Side-chain replacements in a nanobody against a Streptomyces ricin B lectin domain

The target, from a Streptomyces ricin B lectin domain-containing protein: MLAAVTVPPASAATPPPTAGKYTVRVAHSGKCLGPRDDSTAEGVVIVQQPCDGRPSQKVTLITARGDIPANSFFFRTSTGLCWNVKDNIHHVGVPIIQWPCSRAMNEVFTAYGDHHPWDGYILRTHTTRPKYWNCLHIRDASTADDATLIQHPCNLHGDGILNDTFHLTPA

The starting binder, a nanobody of 116 residues: QVQLVESGGGLVRTGGSLRLSCAASGSNIFILETKWYRQAPGLQREWIATINQDGSTKYASSVEGRFTGSRENEETVYLYLNNLEPEDTAVYYCEVYLLGRRRSYWGQGTQVTVSS

Predicted structure:
Amino acid sequence: MLAAVTVPPASAATPPPTAGKYTVRVAHSGKCLGPRDDSTAEGVVIVQQPCDGRPSQKVTLITARGDIPANSFFFRTSTGLCWNVKDNIHHVGVPIIQWPCSRAMNEVFTAYGDHHPWDGYILRTHTTRPKYWNCLHIRDASTADDATLIQHPCNLHGDGILNDTFHLTPA
Amino acid sequence: QVQLVESGGGLVRTGGSLRLSCAASGSNIFILETKWYRQAPGLQREWIATINQDGSTKYASSVEGRFTGSRENEETVYLYLNNLEPEDTAVYYCEVYLLGRRRSYWGQGTQVTVSS
């Protein structure tokens, strides 16, 4: 009797996320994103912290509409604020903060990804730059608590560090 | 599924110009980097141009000054071929790297033929 050789199916492209509620976890550290100190204040930076299911670590993805790429979302916090590229600045290293939702482009993030074993998403910020397009990263690939979510030029080939790769887990 | 299509090739006289197009289609396409290659019959594939993420470009010495690459938008890149010579006759290919995908994609090629 010949044993059947079972070949795993080819990895399917990771579908884009749908609107809904999620915990956002960064791949390199395994930590969850939320406002520093669980603050409800405007202007507070988004940081990584150990995942513990608390409400401040949950965001609602709301479909952004208009002349923008498919799979673009506002990230609304549990207290009704939105993730926001601080002051609409397009430089490298600009932090992401929570801010009153304005539906401006600096509150729009577009999800990209179709890849295993890195089945997370790359999240692009919305700027047109002569030099780069920017994506969300944890600053310096730090694994420490309170390391800040920032924008940084999108990685071309992946560097194996994955501080730019985010898992969206339905919450 | 990602599909990548080169177009814009054709027959042109020496000294003529063509614009090649490299267009990606599929779910959530965003081209970060494009490389152009060409292959004449019986020869090895030759790198000729790179359009980097930051918009900067690099060219092989055989085409520098005559060929210009540029991005049209997130899904489409052009290669402008000027002052074409019979030695430029080849099939031209683009290779692209897409945001969120950890591999490159190739098109089918487009034929450029330069007559004297």

The site consisted mostly of target loops, around strand residues that included Tyr112, Ile122 and Arg124. The binder's CDR1 lay against target Tyr112, Trp133 and Leu156, its CDR2 against Lys131 and Trp133, and its CDR3 across a stretch running from Tyr112 and Asp114 to Gly158. Positions are numbered sequentially along each chain, not by an antibody scheme. All structures and binding effects were computed, and none was measured. Each design was made from the incumbent, the best design up to that point, and compared with it.

The first design carried Leu99Ile in CDR3, where the leucine had packed against target Tyr112, Ile122, Cys135 and Cys154. The change was predicted to help binding, and the design became the incumbent. Isoleucine kept those partners and added target Arg124. Elsewhere, binder Arg102 gained a salt bridge to target Asp164, while binder Glu74 lost its own to Arg124. Branching closer to the backbone may have suited this largely nonpolar patch or steadied the loop.

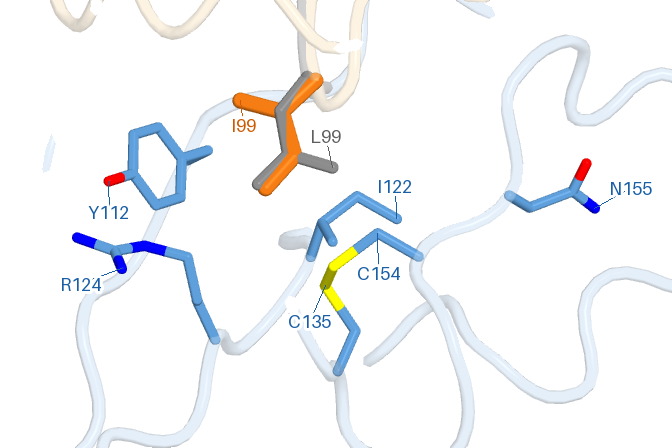
Leu99Ile beside target Tyr112, Ile122, Arg124, Cys135 and Cys154, with the old side chain gray, the new one orange and target residues blue. Throughout, dashed lines are the polar contacts of just the one model drawn; the text goes by what most predictions agree on, which may be fewer bonds.

Phe30Tyr added a hydroxyl to a CDR1 ring that rested on target Tyr112, Arg124 and Trp133. With it in the binder, predicted affinity fell sharply. No reliable complex emerged, so the cause is uncertain, but the hydroxyl may have lacked room or a hydrogen-bonding partner among those large side chains.

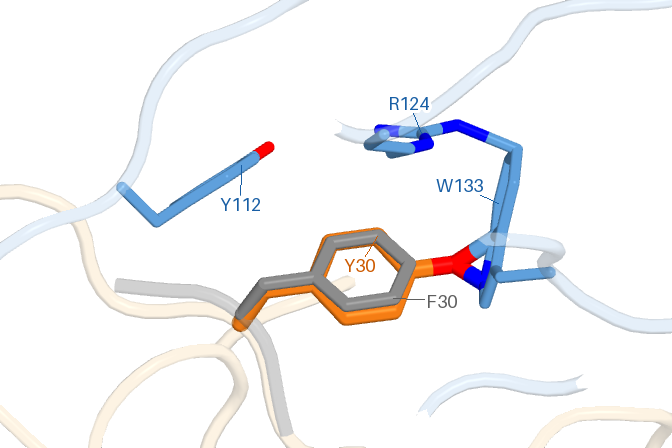
Phe30Tyr with target Tyr112, Arg124 and Trp133.

Arg101Tyr replaced a CDR3 arginine that only grazed target Ala13, Gly113 and His115. The binder showed a computed gain in affinity over the incumbent, and the replacement was carried forward. Tyrosine both packed against target His115 and hydrogen-bonded to it, although binder Ile99 lost touch with target Cys154. A polar aromatic ring probably made a better partner for histidine than a flexible, charged chain had.

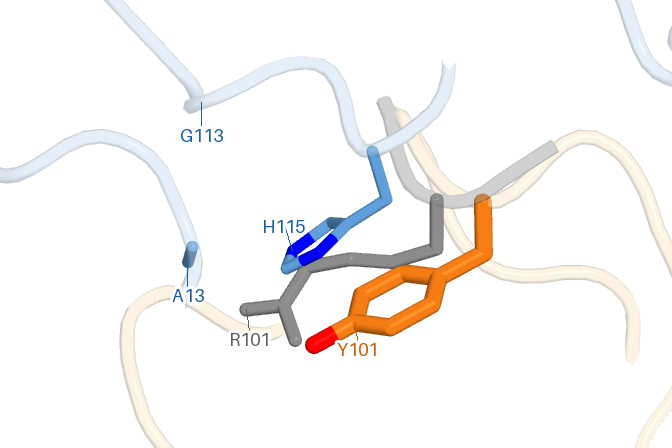
Arg101Tyr with target Ala13, Gly113 and His115.

Gln53His altered a CDR2 residue that packed on target Trp133, hydrogen-bonded to it through the backbone, and made another hydrogen bond to the backbone of Cys154. The incumbent remained the better predicted binder. Histidine touched only target Leu156, and the binder shifted, costing its Asn28 the hydrogen bonds to target Asn71 and Ala111 and its Ile99 the contact with Tyr112. In this version of the loop, the ring apparently could not reproduce glutamine's bonding geometry.

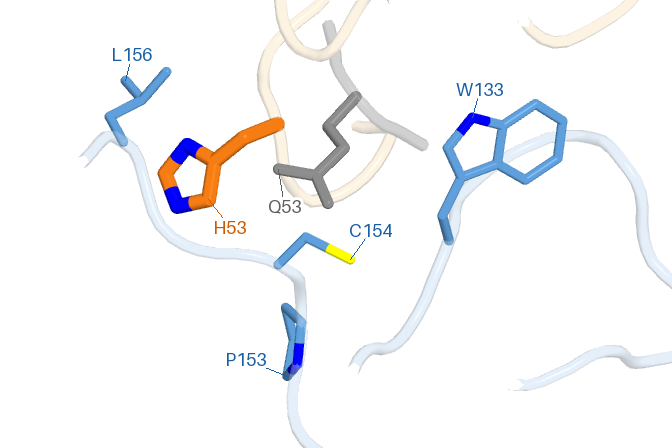
Gln53His with target Trp133, Pro153, Cys154 and Leu156.

Arg102Gln removed a CDR3 charge that formed salt bridges with target Asp114 and Asp164. The arginine also packed on target His157 and Gly158 and hydrogen-bonded to Thr165 and, backbone to backbone, to Gly158. The change hurt predicted binding. Glutamine was left resting on target His116, the pose moved, and binder Ile99 came away from target Arg124. A shorter, neutral side chain presumably could not hold the loop against the two aspartates.

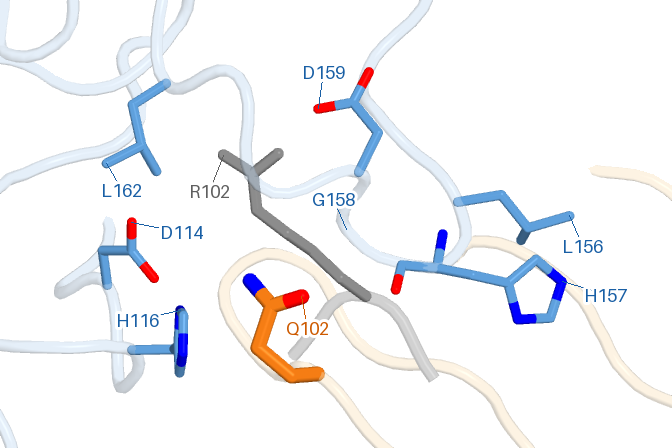
Arg102Gln with target Asp114, His116, Leu156, His157 and Gly158.

Leu32Trp enlarged a CDR1 side chain that sat against target Cys154 and Leu156. Once it was introduced, modelled affinity dropped steeply, and the binder could not be placed with confidence. The indole was probably too bulky for a space that accommodated leucine.

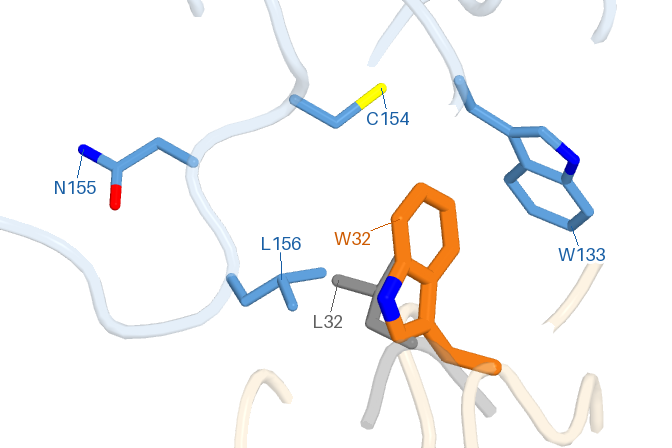
Leu32Trp with target Trp133, Cys154, Asn155 and Leu156.

Phe30Ile put an aliphatic side chain in place of the ring lying on target Tyr112, Arg124 and Trp133. The result was a predicted loss in affinity relative to the incumbent. Isoleucine reached the same residues, but the pose shifted, bringing binder Glu74 onto target Trp133 and taking binder Ile99 off Arg124. Read alongside the tyrosine result, this suggested a preference for a flat, unsubstituted ring, which can pack closely with aromatic and guanidinium groups.

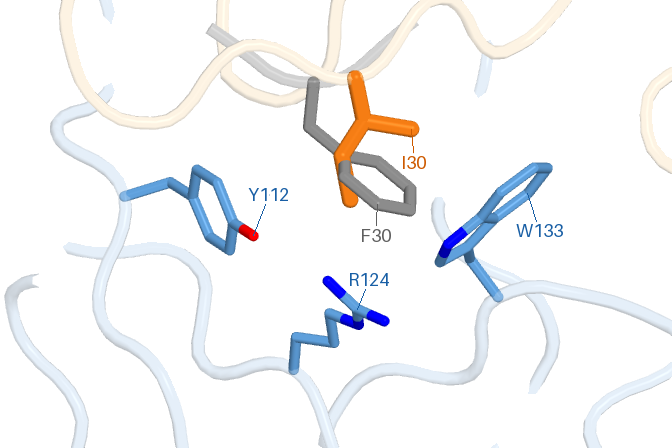
Phe30Ile with target Tyr112, Arg124 and Trp133.

Gln53Phe exchanged the glutamine bonded to target Trp133 and Cys154 for a nonpolar ring. The incumbent was by far the better binder in the prediction, and the variant had no dependable pose. Phenylalanine adds bulk and cannot offer a side-chain hydrogen bond to the target backbone, and either could have been responsible.

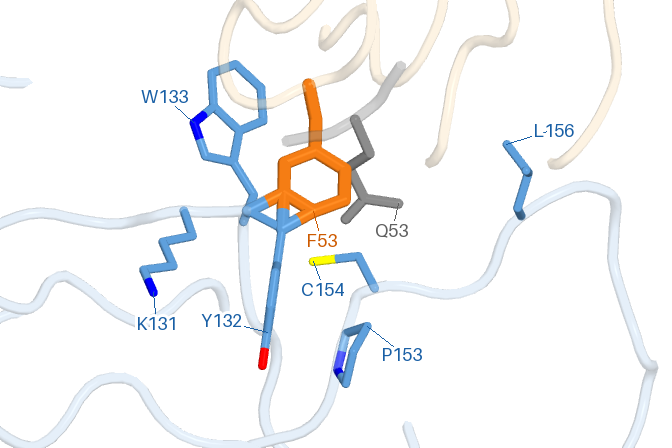
Gln53Phe with target Lys131, Tyr132, Trp133, Cys154 and Leu156.

Asn28Ser/Leu32Phe/Tyr101Phe/Arg102Lys changed CDR1 and CDR3 together. Binder Asn28 had hydrogen-bonded to target Asn71 and the Ala111 backbone and packed on Tyr112, while Leu32 had touched Cys154 and Leu156. Binder Tyr101 had engaged target His115, and Arg102 had bridged Asp114 and Asp164. The combination was predicted to hurt binding severely, and it yielded no credible complex. It shortened one polar side chain, enlarged a packed one, removed a hydroxyl and traded guanidinium for an amine, so no single replacement could be blamed.

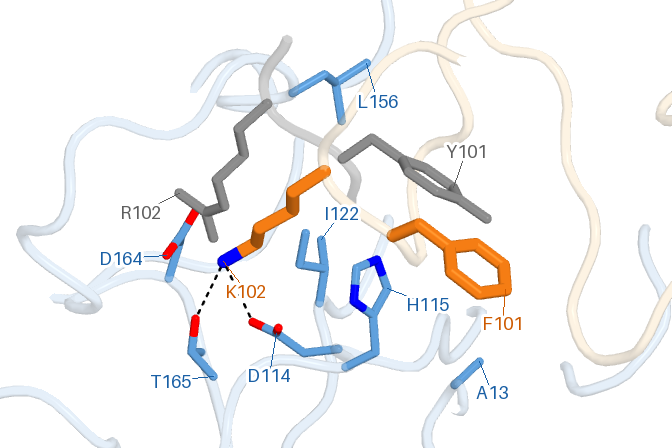
Tyr101Phe and Arg102Lys with target Asp114, His115, Asp164 and Thr165.

Ile99Leu restored the original residue, now next to Tyr101, where isoleucine had been packing on target Tyr112, Ile122 and Arg124. With leucine back, computed affinity fell. Leucine actually touched more of the target, adding Cys135 and Cys154, but binder Gly100 and Tyr101 lost their hydrogen bonds to target His115, and binder Arg102 left His157. Position 99 therefore seemed to matter partly through how it set up the neighboring loop residues.

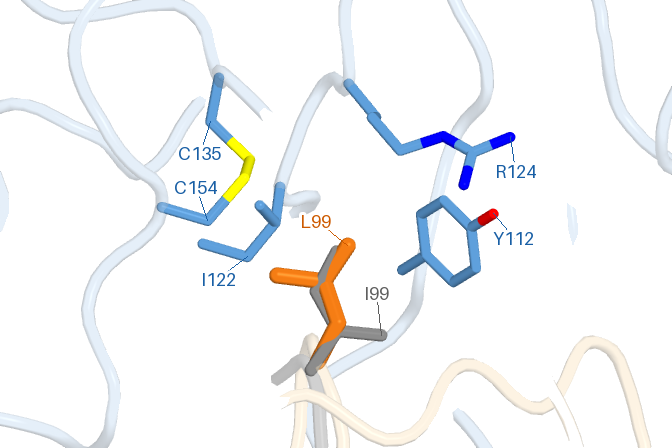
Ile99Leu with target Tyr112, Ile122, Arg124, Cys135 and Cys154.

Gly100Thr added a side chain at a CDR3 position whose backbone hydrogen-bonded to that of target His115. The binder showed a large predicted loss in affinity, and its placement became uncertain. Glycine permits close approach and unusual backbone angles, and threonine may have interfered with either.

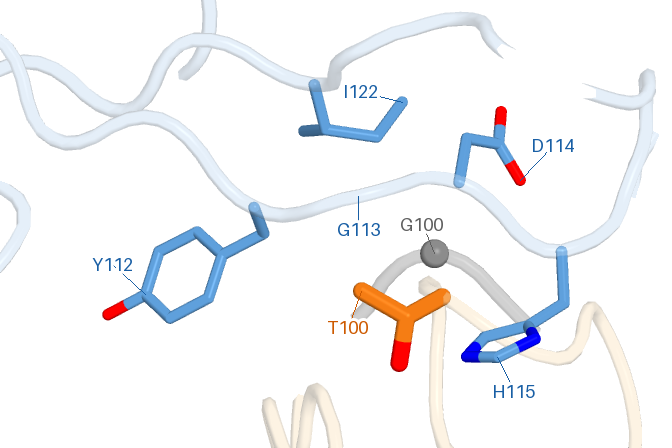
Gly100Thr with target Tyr112, Gly113, Asp114, His115 and Ile122.

Gly100Glu placed a longer, acidic side chain at the same backbone contact with target His115. The incumbent was expected to bind far better, and again no trustworthy pose was found. Repulsion from target Asp114 might have contributed, but since neutral threonine also fared badly, the simpler inference was that the position needed glycine's small size or flexibility.

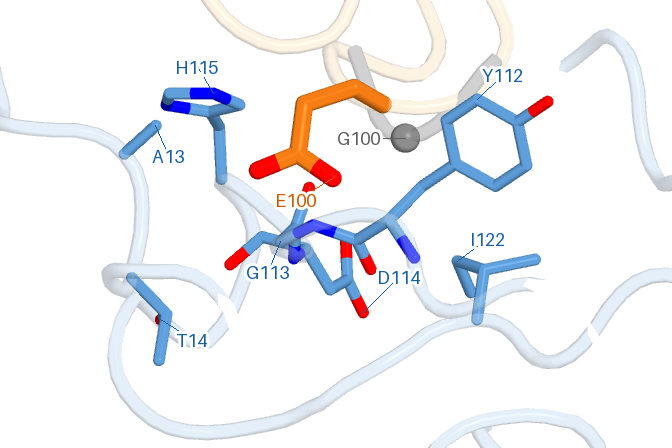
Gly100Glu, laid onto the earlier design's pose, with target Tyr112, Gly113, Asp114 and His115.

Glu33Pro replaced a residue at the end of CDR1 that packed against target Leu156. The change was strongly unfavorable for predicted binding and left no well-defined complex. Losing that modest contact hardly explains so large an effect. More plausibly, proline, with its restricted backbone and missing amide hydrogen, disturbed the nanobody where the loop enters a strand.

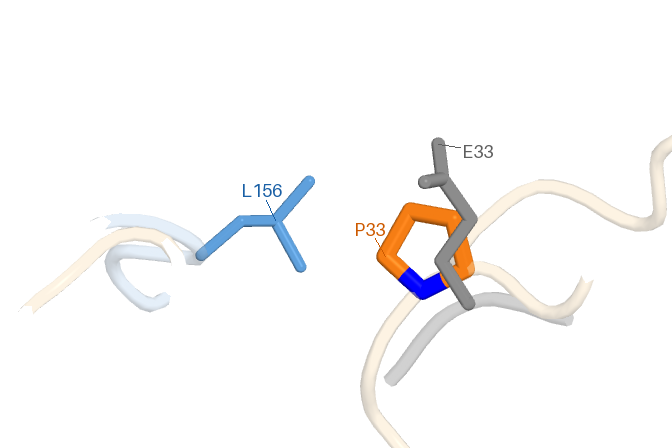
Glu33Pro, laid onto the earlier design's pose, with target Leu156.

Asp54Pro replaced a CDR2 aspartate that made only glancing contact with target Lys131 and Tyr132. With it in place, predicted affinity rose sharply, and the design became the incumbent. Proline packed against target Pro130, Lys131, Tyr132 and Trp133. Binder Gln53 moved onto target Tyr132, giving up its packing on Trp133 and its bond to Cys154, and binder Glu74 reached target Pro69. The compact ring probably fitted this target loop better than a carboxylate did, and it may also have stiffened the CDR2 turn.

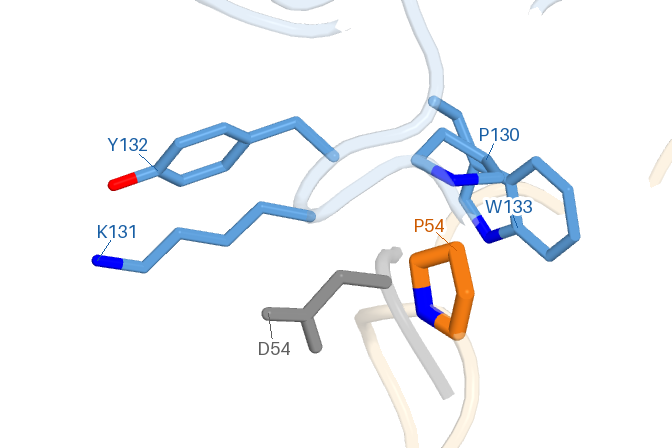
Asp54Pro, with the old binder laid onto the new pose, beside target Pro130, Lys131, Tyr132 and Trp133.

Ile99Val trimmed a carbon from a side chain that now touched target Tyr112, Ile122, Arg124 and Cys135. The binder showed roughly the same predicted affinity as the incumbent, which kept its place. Valine retained only target Tyr112 and Ile122, while binder Gln53 gained a hydrogen bond to the backbone of target Trp133. Since valine matched isoleucine and leucine had twice trailed it, branching at the beta carbon appeared to count for more than reach.

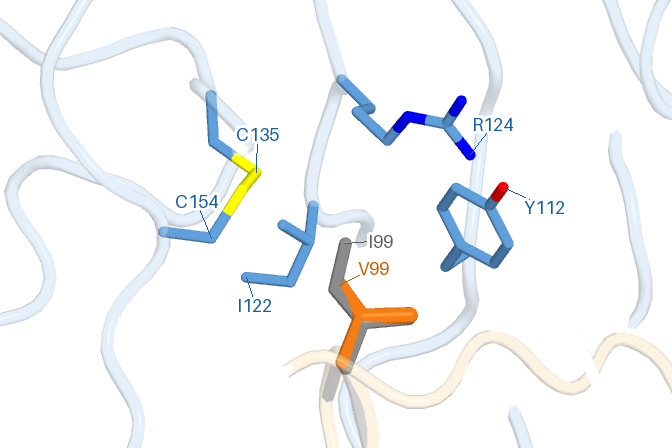
Ile99Val with target Tyr112, Ile122, Arg124, Cys135 and Cys154.

Asn28Met/Glu33Leu/Asn52Ser/Gln53His changed CDR1 and CDR2 together. Binder Asn28 had packed on target Pro16 and Tyr112 and hydrogen-bonded to Asn71 and the Ala111 backbone. Binder Glu33 had rested on target Leu156, Asn52 had just brushed Trp133, and Gln53 had lain on Tyr132. The incumbent was outperformed in the prediction, and all four replacements were kept. Methionine traded the hydrogen bonds for packing on target Pro15, Pro16, Asn71 and Tyr112, and leucine gave target Leu156 a nonpolar partner. Ser52 made a backbone hydrogen bond to target Trp133, while His53 packed on Tyr132 and bonded to the Trp133 backbone. The gain could not be assigned to any one of them. Histidine had been unfavorable alone at position 53, so either Pro54 had given it a better setting or the other replacements outweighed its cost.

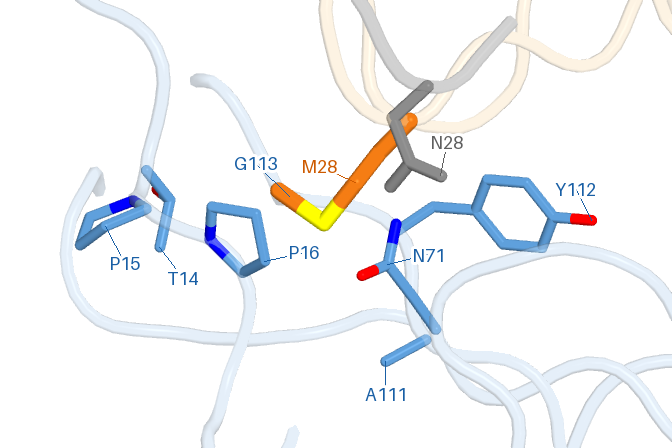
Asn28Met with target Pro15, Pro16, Asn71, Ala111 and Tyr112.

That design was the best overall, with a confidently modelled interface and far better predicted binding than the start. It carried Asn28Met/Glu33Leu/Asn52Ser/Gln53His/Asp54Pro/Leu99Ile/Arg101Tyr.

Its sequence: QVQLVESGGGLVRTGGSLRLSCAASGSMIFILLTKWYRQAPGLQREWIATISHPGSTKYASSVEGRFTGSRENEETVYLYLNNLEPEDTAVYYCEVYLIGYRRSYWGQGTQVTVSS

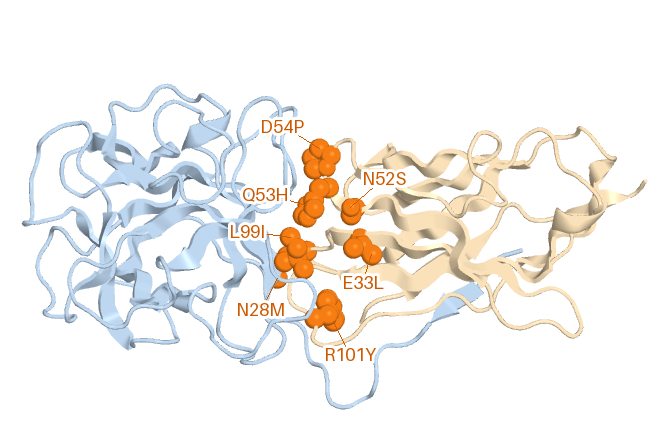
The whole final complex, with the target pale blue, the binder pale orange and the side chains that differ from the start as orange spheres.

Taken together, the predictions favored a binder that covered target Tyr112, Arg124 and Trp133 with phenylalanine at position 30, met Leu156 with leucine at 32, and set proline at 54 against the loop from Pro130 to Trp133. In CDR3 they favored isoleucine or valine at 99 against target Tyr112 and Ile122, glycine at 100 and tyrosine at 101 to engage His115, and arginine at 102 to pair with Asp114. Methionine at 28, leucine at 33, serine at 52 and histidine at 53 were supported only as a set, and only alongside Pro54. The predictions argued against tyrosine or isoleucine at 30, tryptophan at 32, proline at 33, leucine at 99, either side chain tried at 100 and loss of the charge at 102, as well as a ring at 53 in the original CDR2 loop.